# Shaping an antibody against a DUF1858 domain

How does an antibody grip a surface that is both charged and greasy? This site on a DUF1858 domain-containing protein from an unclassified Hydrogenobaculum is mostly helical, with aspartates, glutamates and lysines set among aliphatic side chains. A binder has to cover the hydrophobic patches without stranding polar groups away from water.

Target sequence: MNAVRISMDMTLVELFSVVPESRNLLMNYGLNKLIEEDVLDVLGDKLSVHGLFKISCVPEEEKYEVWNKIVSLTS

Starting antibody Fv: VH: EVQLVESGGGLVQPGGSLRLSCAASGYLTNTRGWNWVRQAPGKGLEWVGWINSYTGRKTYAADFKRRFTFSLDTSKSTAYLQMNSLRAEDTAVYYCAKIVHDEGKKKKYQIVWGQGTLVTVSS VL: DIQMTQSPSSLSASVGDRVTITCSASQDVFFFLNWYQQKPGKAPKVLIYFASDLQSGVPSRFSGSGSGTDFTLTISSLQPEDFATYYCQQSRIRPYTFGQGTKVEIK

Here is the predicted structure of the unmutated complex.
Amino acid sequence: MNAVRISMDMTLVELFSVVPESRNLLMNYGLNKLIEEDVLDVLGDKLSVHGLFKISCVPEEEKYEVWNKIVSLTS
Amino acid sequence: EVQLVESGGGLVQPGGSLRLSCAASGYLTNTRGWNWVRQAPGKGLEWVGWINSYTGRKTYAADFKRRFTFSLDTSKSTAYLQMNSLRAEDTAVYYCAKIVHDEGKKKKYQIVWGQGTLVTVSS
Amino acid sequence: DIQMTQSPSSLSASVGDRVTITCSASQDVFFFLNWYQQKPGKAPKVLIYFASDLQSGVPSRFSGSGSGTDFTLTISSLQPEDFATYYCQQSRIRPYTFGQGTKVEIK
């Protein structure tokens, strides 16, 4: 099976290792703030994609739009 | 090891101005946020604001927006707090603080504080 | 702005006692909560970051717990050097506000 399976329960580091372009897609959905506050290196192994969307208060519709773009990169 | 040293405090009359400095030494260029925090005598800690050394973005707590200005000299690894139109209630010890990372241990996270500089606003 | 309320404002305890200090946020701050210790005439020193992560060099008798709006700092066995004022600070949304402080006095 060549398809890569991903979920929002993955940590940010796990996602970036599997789908590197997801980093750019998440930049405006909370990732910029983690970088700006110098905490991504510490949090990247602990915080899930779902957690990032939650702490960034991403609207539900927007959350699934950006996630679907990330999923599309796996095929 | 990162160290922060504040300076520029002193006695000033109401309506006066002072510029505080926060000089960083050690590992400097990989961290972004420079925080200012103050503490009036016998009182608690109050966040004054923050400047990002990478973007130049600034955020002030509401009470300070008009009278205080942050700036940076990245070549000297120094942040500045310009305080204008000072009032008696601005009497406080002023601290700077930063998040730093130990380069040898990427996941190590530290919040470093300076020892503070005293500003006294009195006639 | 997110208001941070500590309880109690002060307490007296004996060496060896278990001490707990609570901190409540007016809005959800998730795990973005720091605890500081400050001794008279000194700068604050961080004890706990991200609600429960112990800063390097801090004794293991200090621990933090909680998430969301309610947080606790615990000193499992109070020592003479723990006589200080303790502050919480949220770091989710600027301005990064502090609690009013809790003064711990040794009997």
């Amino acid at each position: 099976m060549n398809a890569v399976r991903i979920s929002m329960d993955m940590t940010l580091v796990e996602l970036f290792s599997v789908v590197p372009e997801s980093r750019n897609l998440l930049m405006n959905y909370g990732l910029n703030k983690l970088i700006e506050e110098d905490v991504l290196d510490v949090l990247g192994d602990k915080l899930s994609v779902h957690g990032l969307f939650k702490i960034s208060c991403v609207p539900e519709e927007e959350k699934y739009e950006v996630w679907n773009k990330i999923v599309s990169l796996t095929s | 090891e990162v160290q922060l040293v504040e300076s520029g405090g002193g006695l000033v009359q109401p309506g006066g101005s002072l510029r505080l400095s926060c000089a960083a030494s050690g590992y400097l260029t990989n961290t972004r946020g420079w925080n200012w925090v103050r503490q009036a005598p016998g009182k608690g800690l109050e966040w004054v604001g923050w400047i990002n050394s990478y973007t130049g973005r600034k955020t002030y707590a509401a009470d300070f927006k008009r009278r205080f200005t942050f700036s940076l000299d990245t070549s000297k690894s120094t942040a500045y707090l310009q305080m204008n139109s000072l009032r008696a209630e601005d009497t406080a010890v002023y601290y700077c603080a930063k998040i730093v990372h130990d380069e040898g241990k990427k996941k190590k996270y530290q919040i470093v504080w300076g020892q503070g500089t005293l500003v006294t606003v009195s006639s | 702005d997110i208001q941070m309320t500590q309880s109690p404002s002060s307490l007296s305890a004996s060496v060896g006692d278990r001490v707990t200090i609570t901190c409540s946020a007016s809005q959800d701050v998730f795990f973005f909560l720091n605890w500081y210790q400050q001794k008279p005439g000194k700068a604050p020193k961080v004890l706990i970051y991200f609600a429960s992560d112990l800063q390097s060099g801090v004794p293991s008798r200090f621990s933090g717990s909680g998430s969301g709006t309610d947080f606790t700092l615990t000193i499992s066995s109070l020592q003479p050097e723990d006589f200080a004022t303790y502050y919480c600070q949220q770091s989710r949304i600027r301005p990064y506000t502090f609690g009013q402080g809790t003064k711990v006095e040794i009997k």

Residues are numbered sequentially along each chain, not by an antibody numbering scheme. All structures and outcomes here are computed, and real binding may differ. Each design is made from, and compared with, the best one so far, called the template.

## 1. Heavy-chain I99L with light-chain F31L

Heavy-chain Ile99 rests against target Asp38, while light-chain Phe31 covers target Leu43 and Leu47. With both changed to leucine, binding is presumably much reduced. The model finds no reliable placement for the antibody, and either mutation could be responsible. The template stays.

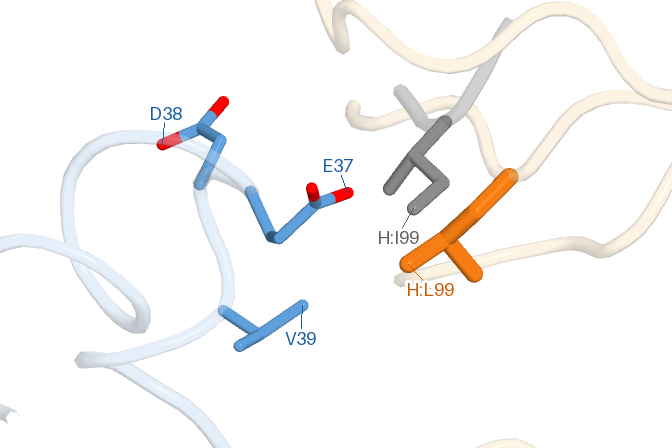
Heavy-chain I99L near target Glu37, Asp38 and Val39, with the old side chain gray, the new one orange and target residues blue. Dashes in these pictures mark polar contacts in a single prediction; the text goes by what most predictions agree on, which may be fewer bonds.

## 2. Heavy-chain H101A

Heavy-chain His101 lies against target Asp38 and hydrogen-bonds to its backbone. Probably, H101A leaves the antibody binding about as tightly. Alanine makes no lasting contact, suggesting that the histidine's interactions are dispensable here. The mutation is not kept.

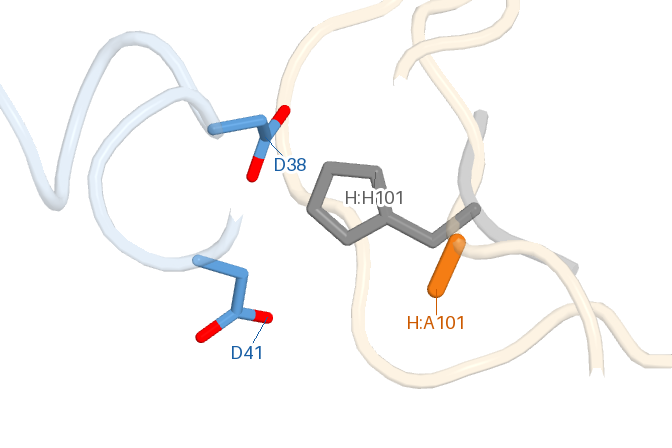
Heavy-chain H101A beside target Asp38 and Asp41.

## 3. Heavy-chain Y109F

Heavy-chain Tyr109 sits on target Val39 and Val42. The model says Y109F strengthens the interface. The ring still meets target Val42, while at target Asp38, heavy-chain Thr31 gains contact and heavy-chain Arg32 loses its salt bridge. Removing a hydroxyl plausibly suits these nonpolar valines. This becomes the template.

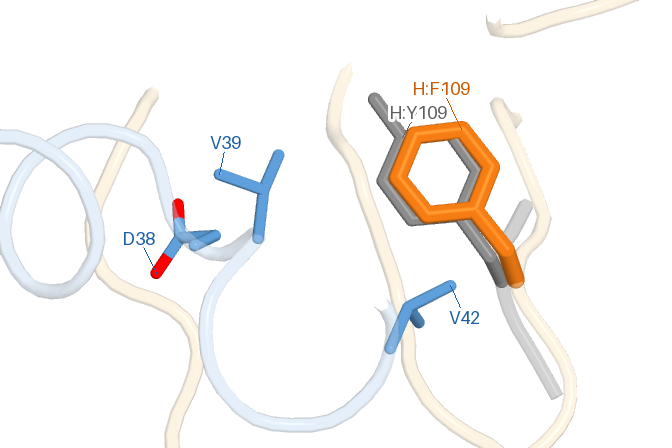
Heavy-chain Y109F with target Asp38, Val39 and Val42.

## 4. Heavy-chain R32M

Heavy-chain Arg32 now hydrogen-bonds to target Asp38 through its own backbone. The predicted call for R32M is that binding is sharply down. No dependable complex emerges. Methionine has the same backbone, so that bond does not explain the loss, though positive charge near this acidic stretch may matter. Arginine stays.

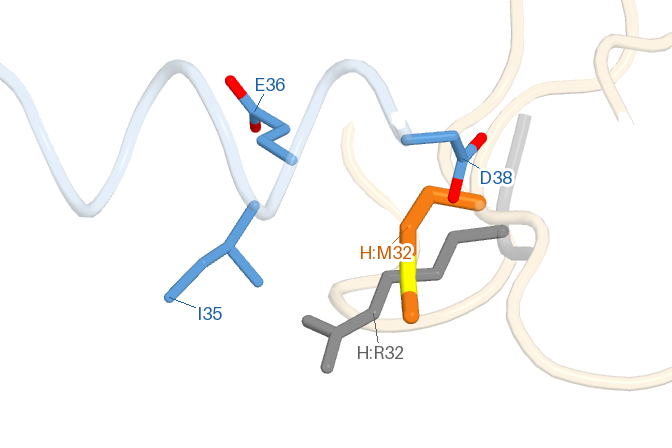
Heavy-chain R32M, laid onto the template's pose, near target Ile35, Glu36 and Asp38.

## 5. Heavy-chain I99T

Heavy-chain Ile99 still presses on target Asp38. Once I99T is in the sequence, affinity is expected to be far lower. Threonine only grazes that aspartate, which also loses its contact with heavy-chain Thr31 and its hydrogen bonds to the backbone of heavy-chain Arg32 and Gly33. New polar contacts, including a restored salt bridge from that arginine, do not compensate. Isoleucine's shape probably helps seat the aspartate against CDR-H1, and it is retained.

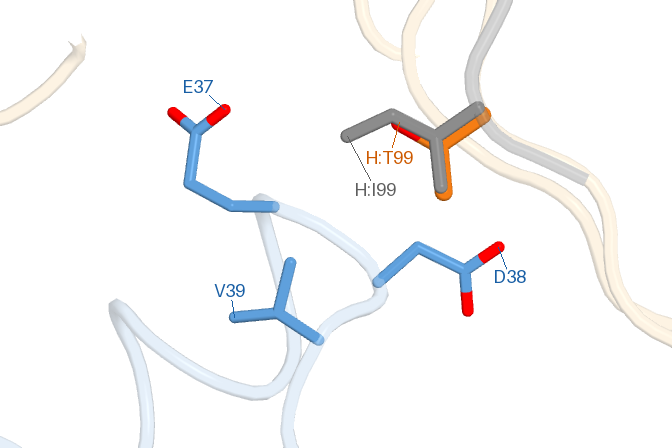
Heavy-chain I99T near target Glu37, Asp38 and Val39.

## 6. Light-chain F31R

Light-chain Phe31 covers target Leu43 and Leu47. With F31R applied, binding is presumably greatly reduced. The antibody has no convincing docked position, likely because a flexible, charged side chain is a poor substitute for a ring over two leucines. The template is unchanged.

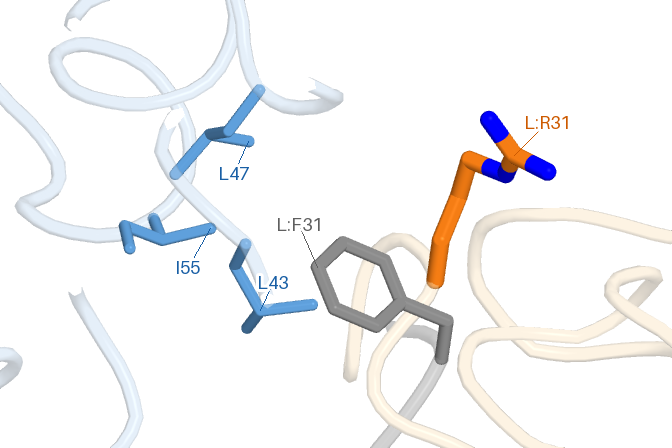
Light-chain F31R with target Leu43, Leu47 and Ile55.

## 7. Heavy-chain N52D

Heavy-chain Asn52 only brushes target Glu36. Probably, N52D leaves the antibody binding more tightly. The aspartate puts a negative charge near that glutamate, which would ordinarily repel it, while heavy-chain Arg32 gains contact with the same glutamate. These contacts do not readily explain the gain. N52D joins the template.

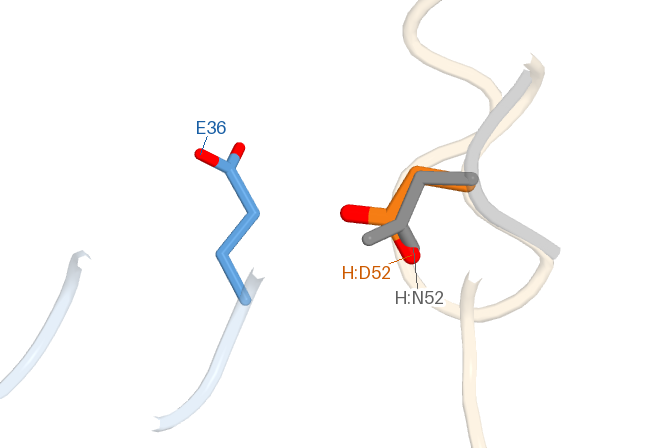
Heavy-chain N52D beside target Glu36.

## 8. Heavy-chain E103Y with light-chain R92Y

Heavy-chain Glu103 has no stable contact, and light-chain Arg92 skims target Lys33, Ile55 and Cys57. The model says the two tyrosines strengthen the interface. Heavy-chain Tyr103 hydrogen-bonds to target Asp41. Light-chain Tyr92 bonds to target Lys33 through its own backbone and also to the backbone of target Ile55. Each mutation removes a charge near a like-charged target residue, so either could help. Both are carried forward.

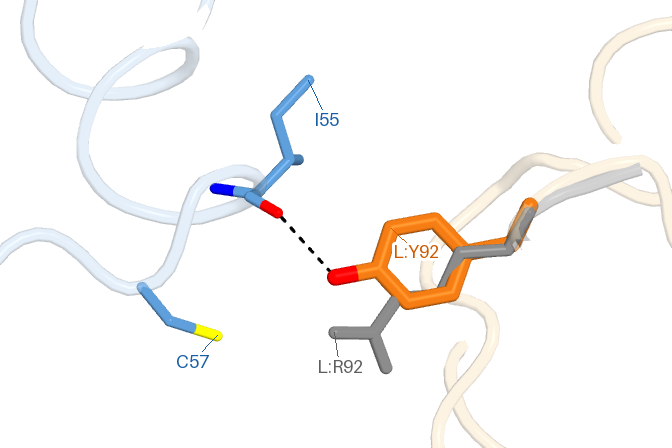
Light-chain R92Y near target Ile55 and Cys57.

## 9. Heavy-chain H101L/Y103R/Q110E

Heavy-chain His101 and Tyr103 both hydrogen-bond to target Asp41, and the histidine also bonds to the backbone of target Asp38. Heavy-chain Gln110 makes no regular contact. For H101L/Y103R/Q110E, predicted binding is roughly flat. The leucine leans on target Asp41, while the arginine and glutamate find no lasting partner. The lost hydrogen bonds seem expendable, although opposing effects could cancel. None of these mutations is kept.

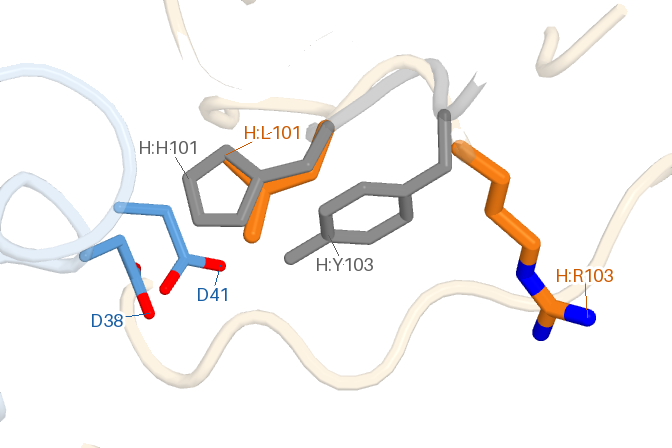
Heavy-chain H101L/Y103R near target Asp38 and Asp41.

## 10. Heavy-chain T31V/I99M

Heavy-chain Thr31 and Ile99 both touch target Asp38. Once T31V/I99M is in place, modelled affinity is much lower. The valine hardly reaches the aspartate, the methionine shifts to target Val39, and the backbone bond from heavy-chain Gly33 disappears. A new salt bridge between heavy-chain Lys107 and target Asp45 is no remedy. As in design 5, the fit around target Asp38 seems disturbed, though either mutation may contribute. The template stands.

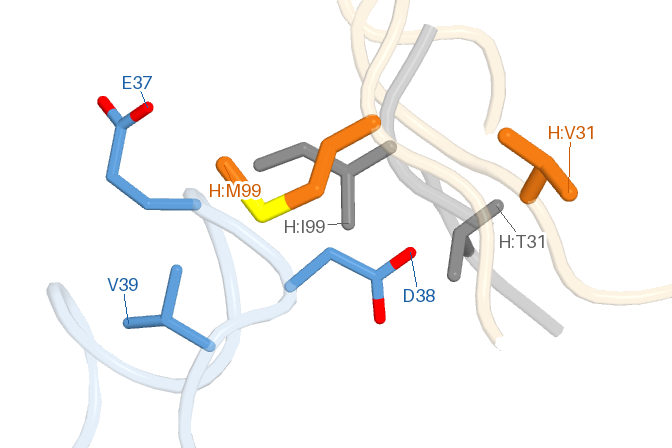
Heavy-chain T31V/I99M with target Glu37, Asp38 and Val39.

## 11. Heavy-chain K108T with light-chain I93N/Y96K

Heavy-chain Lys108 and light-chain Ile93 lack steady contacts, while light-chain Tyr96 touches and hydrogen-bonds to target Glu37. With all three mutations applied, binding is presumably enhanced. Light-chain Lys96 forms a salt bridge with that glutamate, light-chain Asn93 hydrogen-bonds to target Lys33, and heavy-chain Thr108 grazes target Val42. Better polar pairing is a plausible cause, but no single mutation can take the credit. This is the new template.

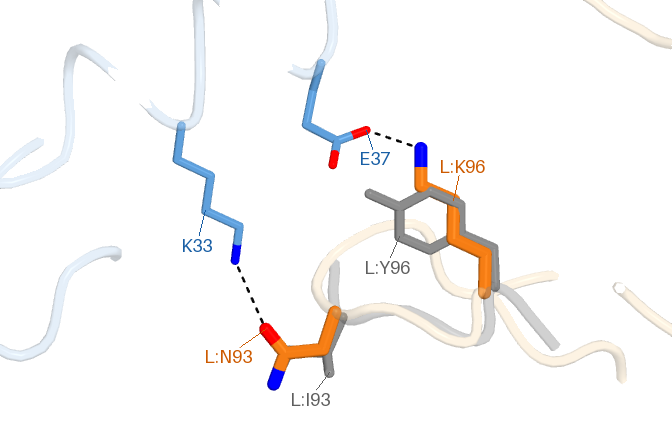
Light-chain I93N/Y96K with target Lys33 and Glu37.

## 12. Light-chain F30I

Light-chain Phe30 lies across target Lys54 and Ile55. Probably, F30I leaves the antibody binding less tightly. Isoleucine scarcely reaches the lysine. Target Lys33 also loses its bond to light-chain Asn93, though it gains packing from light-chain Tyr92. The position appears to need the ring's reach as well as its hydrophobicity, and phenylalanine stays.

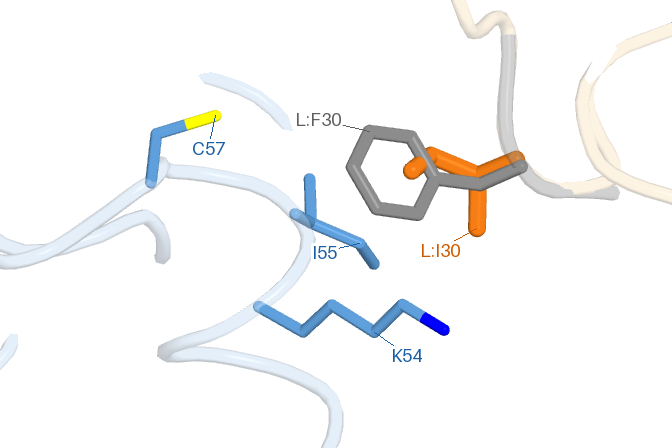
Light-chain F30I near target Lys54, Ile55 and Cys57.

## 13. Light-chain F30K/F32I/R94W

Light-chain Phe30 contacts target Lys54 and Ile55, light-chain Phe32 contacts target Leu43 and Ile55, and light-chain Arg94 forms salt bridges with target Glu36 and Glu37. The model says F30K/F32I/R94W severely weakens the interface. No trustworthy pose remains. Aromatic packing and charge pairing are removed together, so their shares of the loss are unknown. The design is dropped.

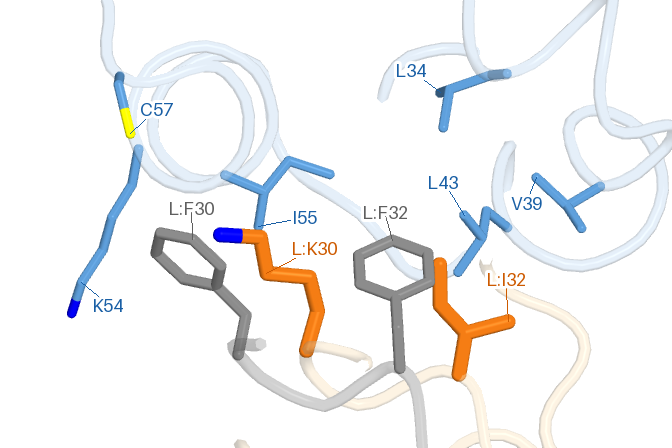
Light-chain F30K/F32I with target residues including Leu43, Lys54 and Ile55.

## 14. Light-chain F32V/Y92R

Light-chain Phe32 spans target Leu43 and Ile55, while light-chain Tyr92 hydrogen-bonds to target Lys33 and Ile55. The computed call for F32V/Y92R is that binding is steeply down. Arginine preserves both bonds, but valine loses the leucine and barely meets the isoleucine. Light-chain Asn93 also lets go of target Lys33. The missing ring is the likelier cause, although reversing design 8's R92Y may contribute. Neither mutation is kept.

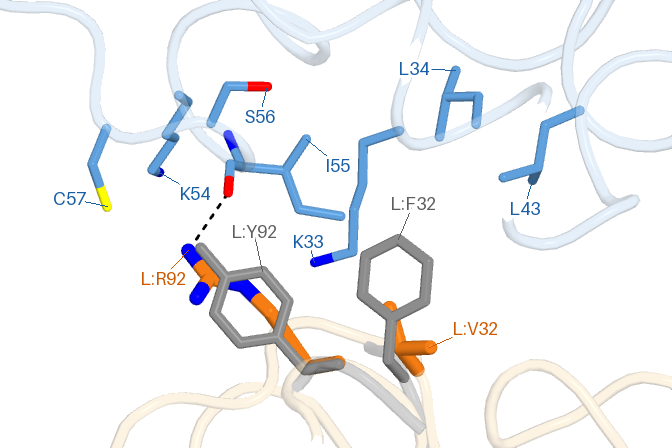
Light-chain F32V/Y92R with target residues including Lys33, Leu43 and Ile55.

## 15. Light-chain F30R/F50R

Light-chain Phe30 rests on target Lys54 and Ile55, and light-chain Phe50 on target Val39 and Leu43. Once both are arginine, affinity is expected to be far lower. The model cannot place the antibody with confidence. Positive charges probably suit a hydrophobic patch bordered by lysines poorly. Both rings stay.

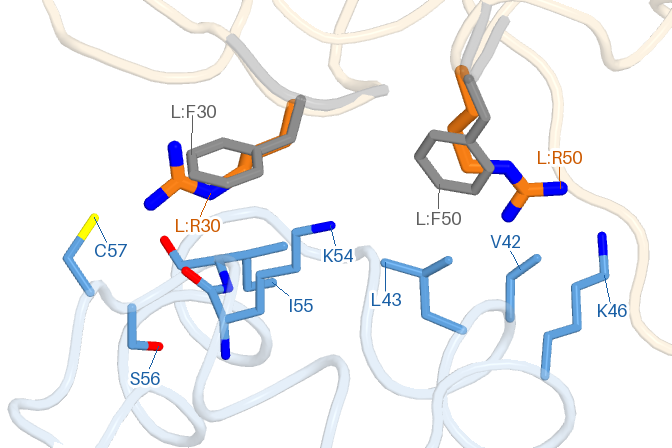
Light-chain F30R/F50R, laid onto the template's pose, near target residues including Leu43, Lys46, Lys54 and Ile55.

## 16. Heavy-chain D52P

Heavy-chain Asp52 sits close to the like-charged target Glu36. With D52P applied, binding is presumably reduced. Proline packs against the glutamate, but target Asp38 trades its contacts with heavy-chain Thr31, Arg32 and Gly33 for hydrogen bonds to heavy-chain Asn30 and His101. Proline's rigidity may disturb the neighbouring loop, outweighing any relief of repulsion. Aspartate is retained.

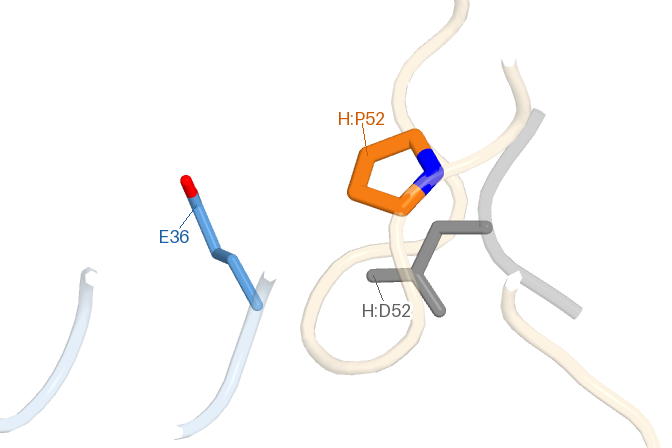
Heavy-chain D52P beside target Glu36.

## 17. Light-chain N93D

Light-chain Asn93 hydrogen-bonds to target Lys33. Probably, N93D leaves the antibody binding about as tightly. Despite its opposite charge, the aspartate makes only a glancing contact with the lysine, suggesting that this pairing contributes little. The template is unchanged.

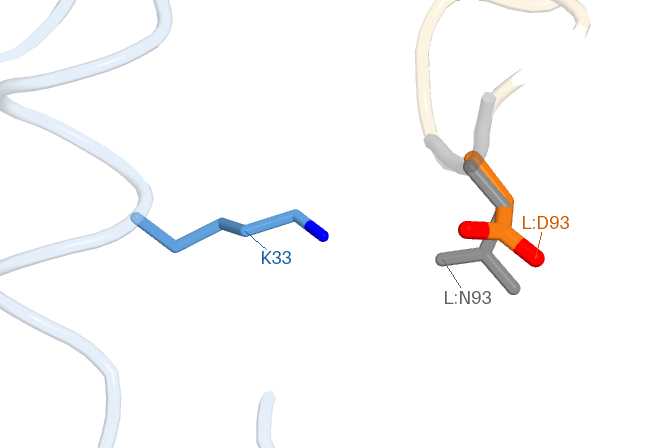
Light-chain N93D beside target Lys33.

## What this target wants from a binder

The best design is design 11, which has a confidently modelled interface and is predicted to bind far better than the starting antibody. It carries heavy-chain N52D/E103Y/K108T/Y109F and light-chain R92Y/I93N/Y96K.

Final sequence: VH: EVQLVESGGGLVQPGGSLRLSCAASGYLTNTRGWNWVRQAPGKGLEWVGWIDSYTGRKTYAADFKRRFTFSLDTSKSTAYLQMNSLRAEDTAVYYCAKIVHDYGKKKTFQIVWGQGTLVTVSS VL: DIQMTQSPSSLSASVGDRVTITCSASQDVFFFLNWYQQKPGKAPKVLIYFASDLQSGVPSRFSGSGSGTDFTLTISSLQPEDFATYYCQQSYNRPKTFGQGTKVEIK

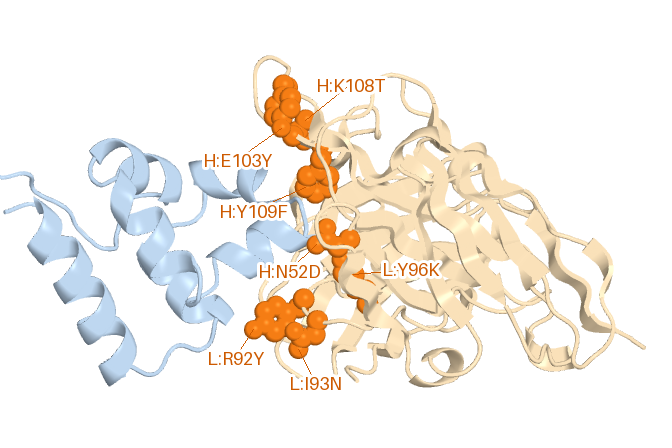
The final complex, with the target pale blue, the antibody pale orange and side chains that differ from the start shown as orange spheres.

The predictions favor aromatic cover over target Val39, Val42, Leu43, Leu47 and Ile55, supplied by phenylalanines at light-chain 30, 31, 32 and 50 and heavy-chain 109. The evidence is most direct for light-chain 30 and 31 and heavy-chain 109, each changed alone.

They also favor a close fit around target Asp38, with heavy-chain Ile99 beside it and the backbone of heavy-chain Arg32 and Gly33 bonded to it. Arginine is preferred at heavy-chain 32 and, less explicably, aspartate at heavy-chain 52. Target Glu36 and Glu37 pair with positive side chains at heavy-chain 57 and light-chain 94 and 96, although these, like the tyrosine at light-chain 92, are never changed alone. Heavy-chain 101 and 103 and light-chain 93 look more forgiving.

The predictions argue against replacing the light-chain phenylalanines with smaller or charged residues, putting proline at heavy-chain 52, or loosening the hold on target Asp38, even when new polar contacts form in exchange.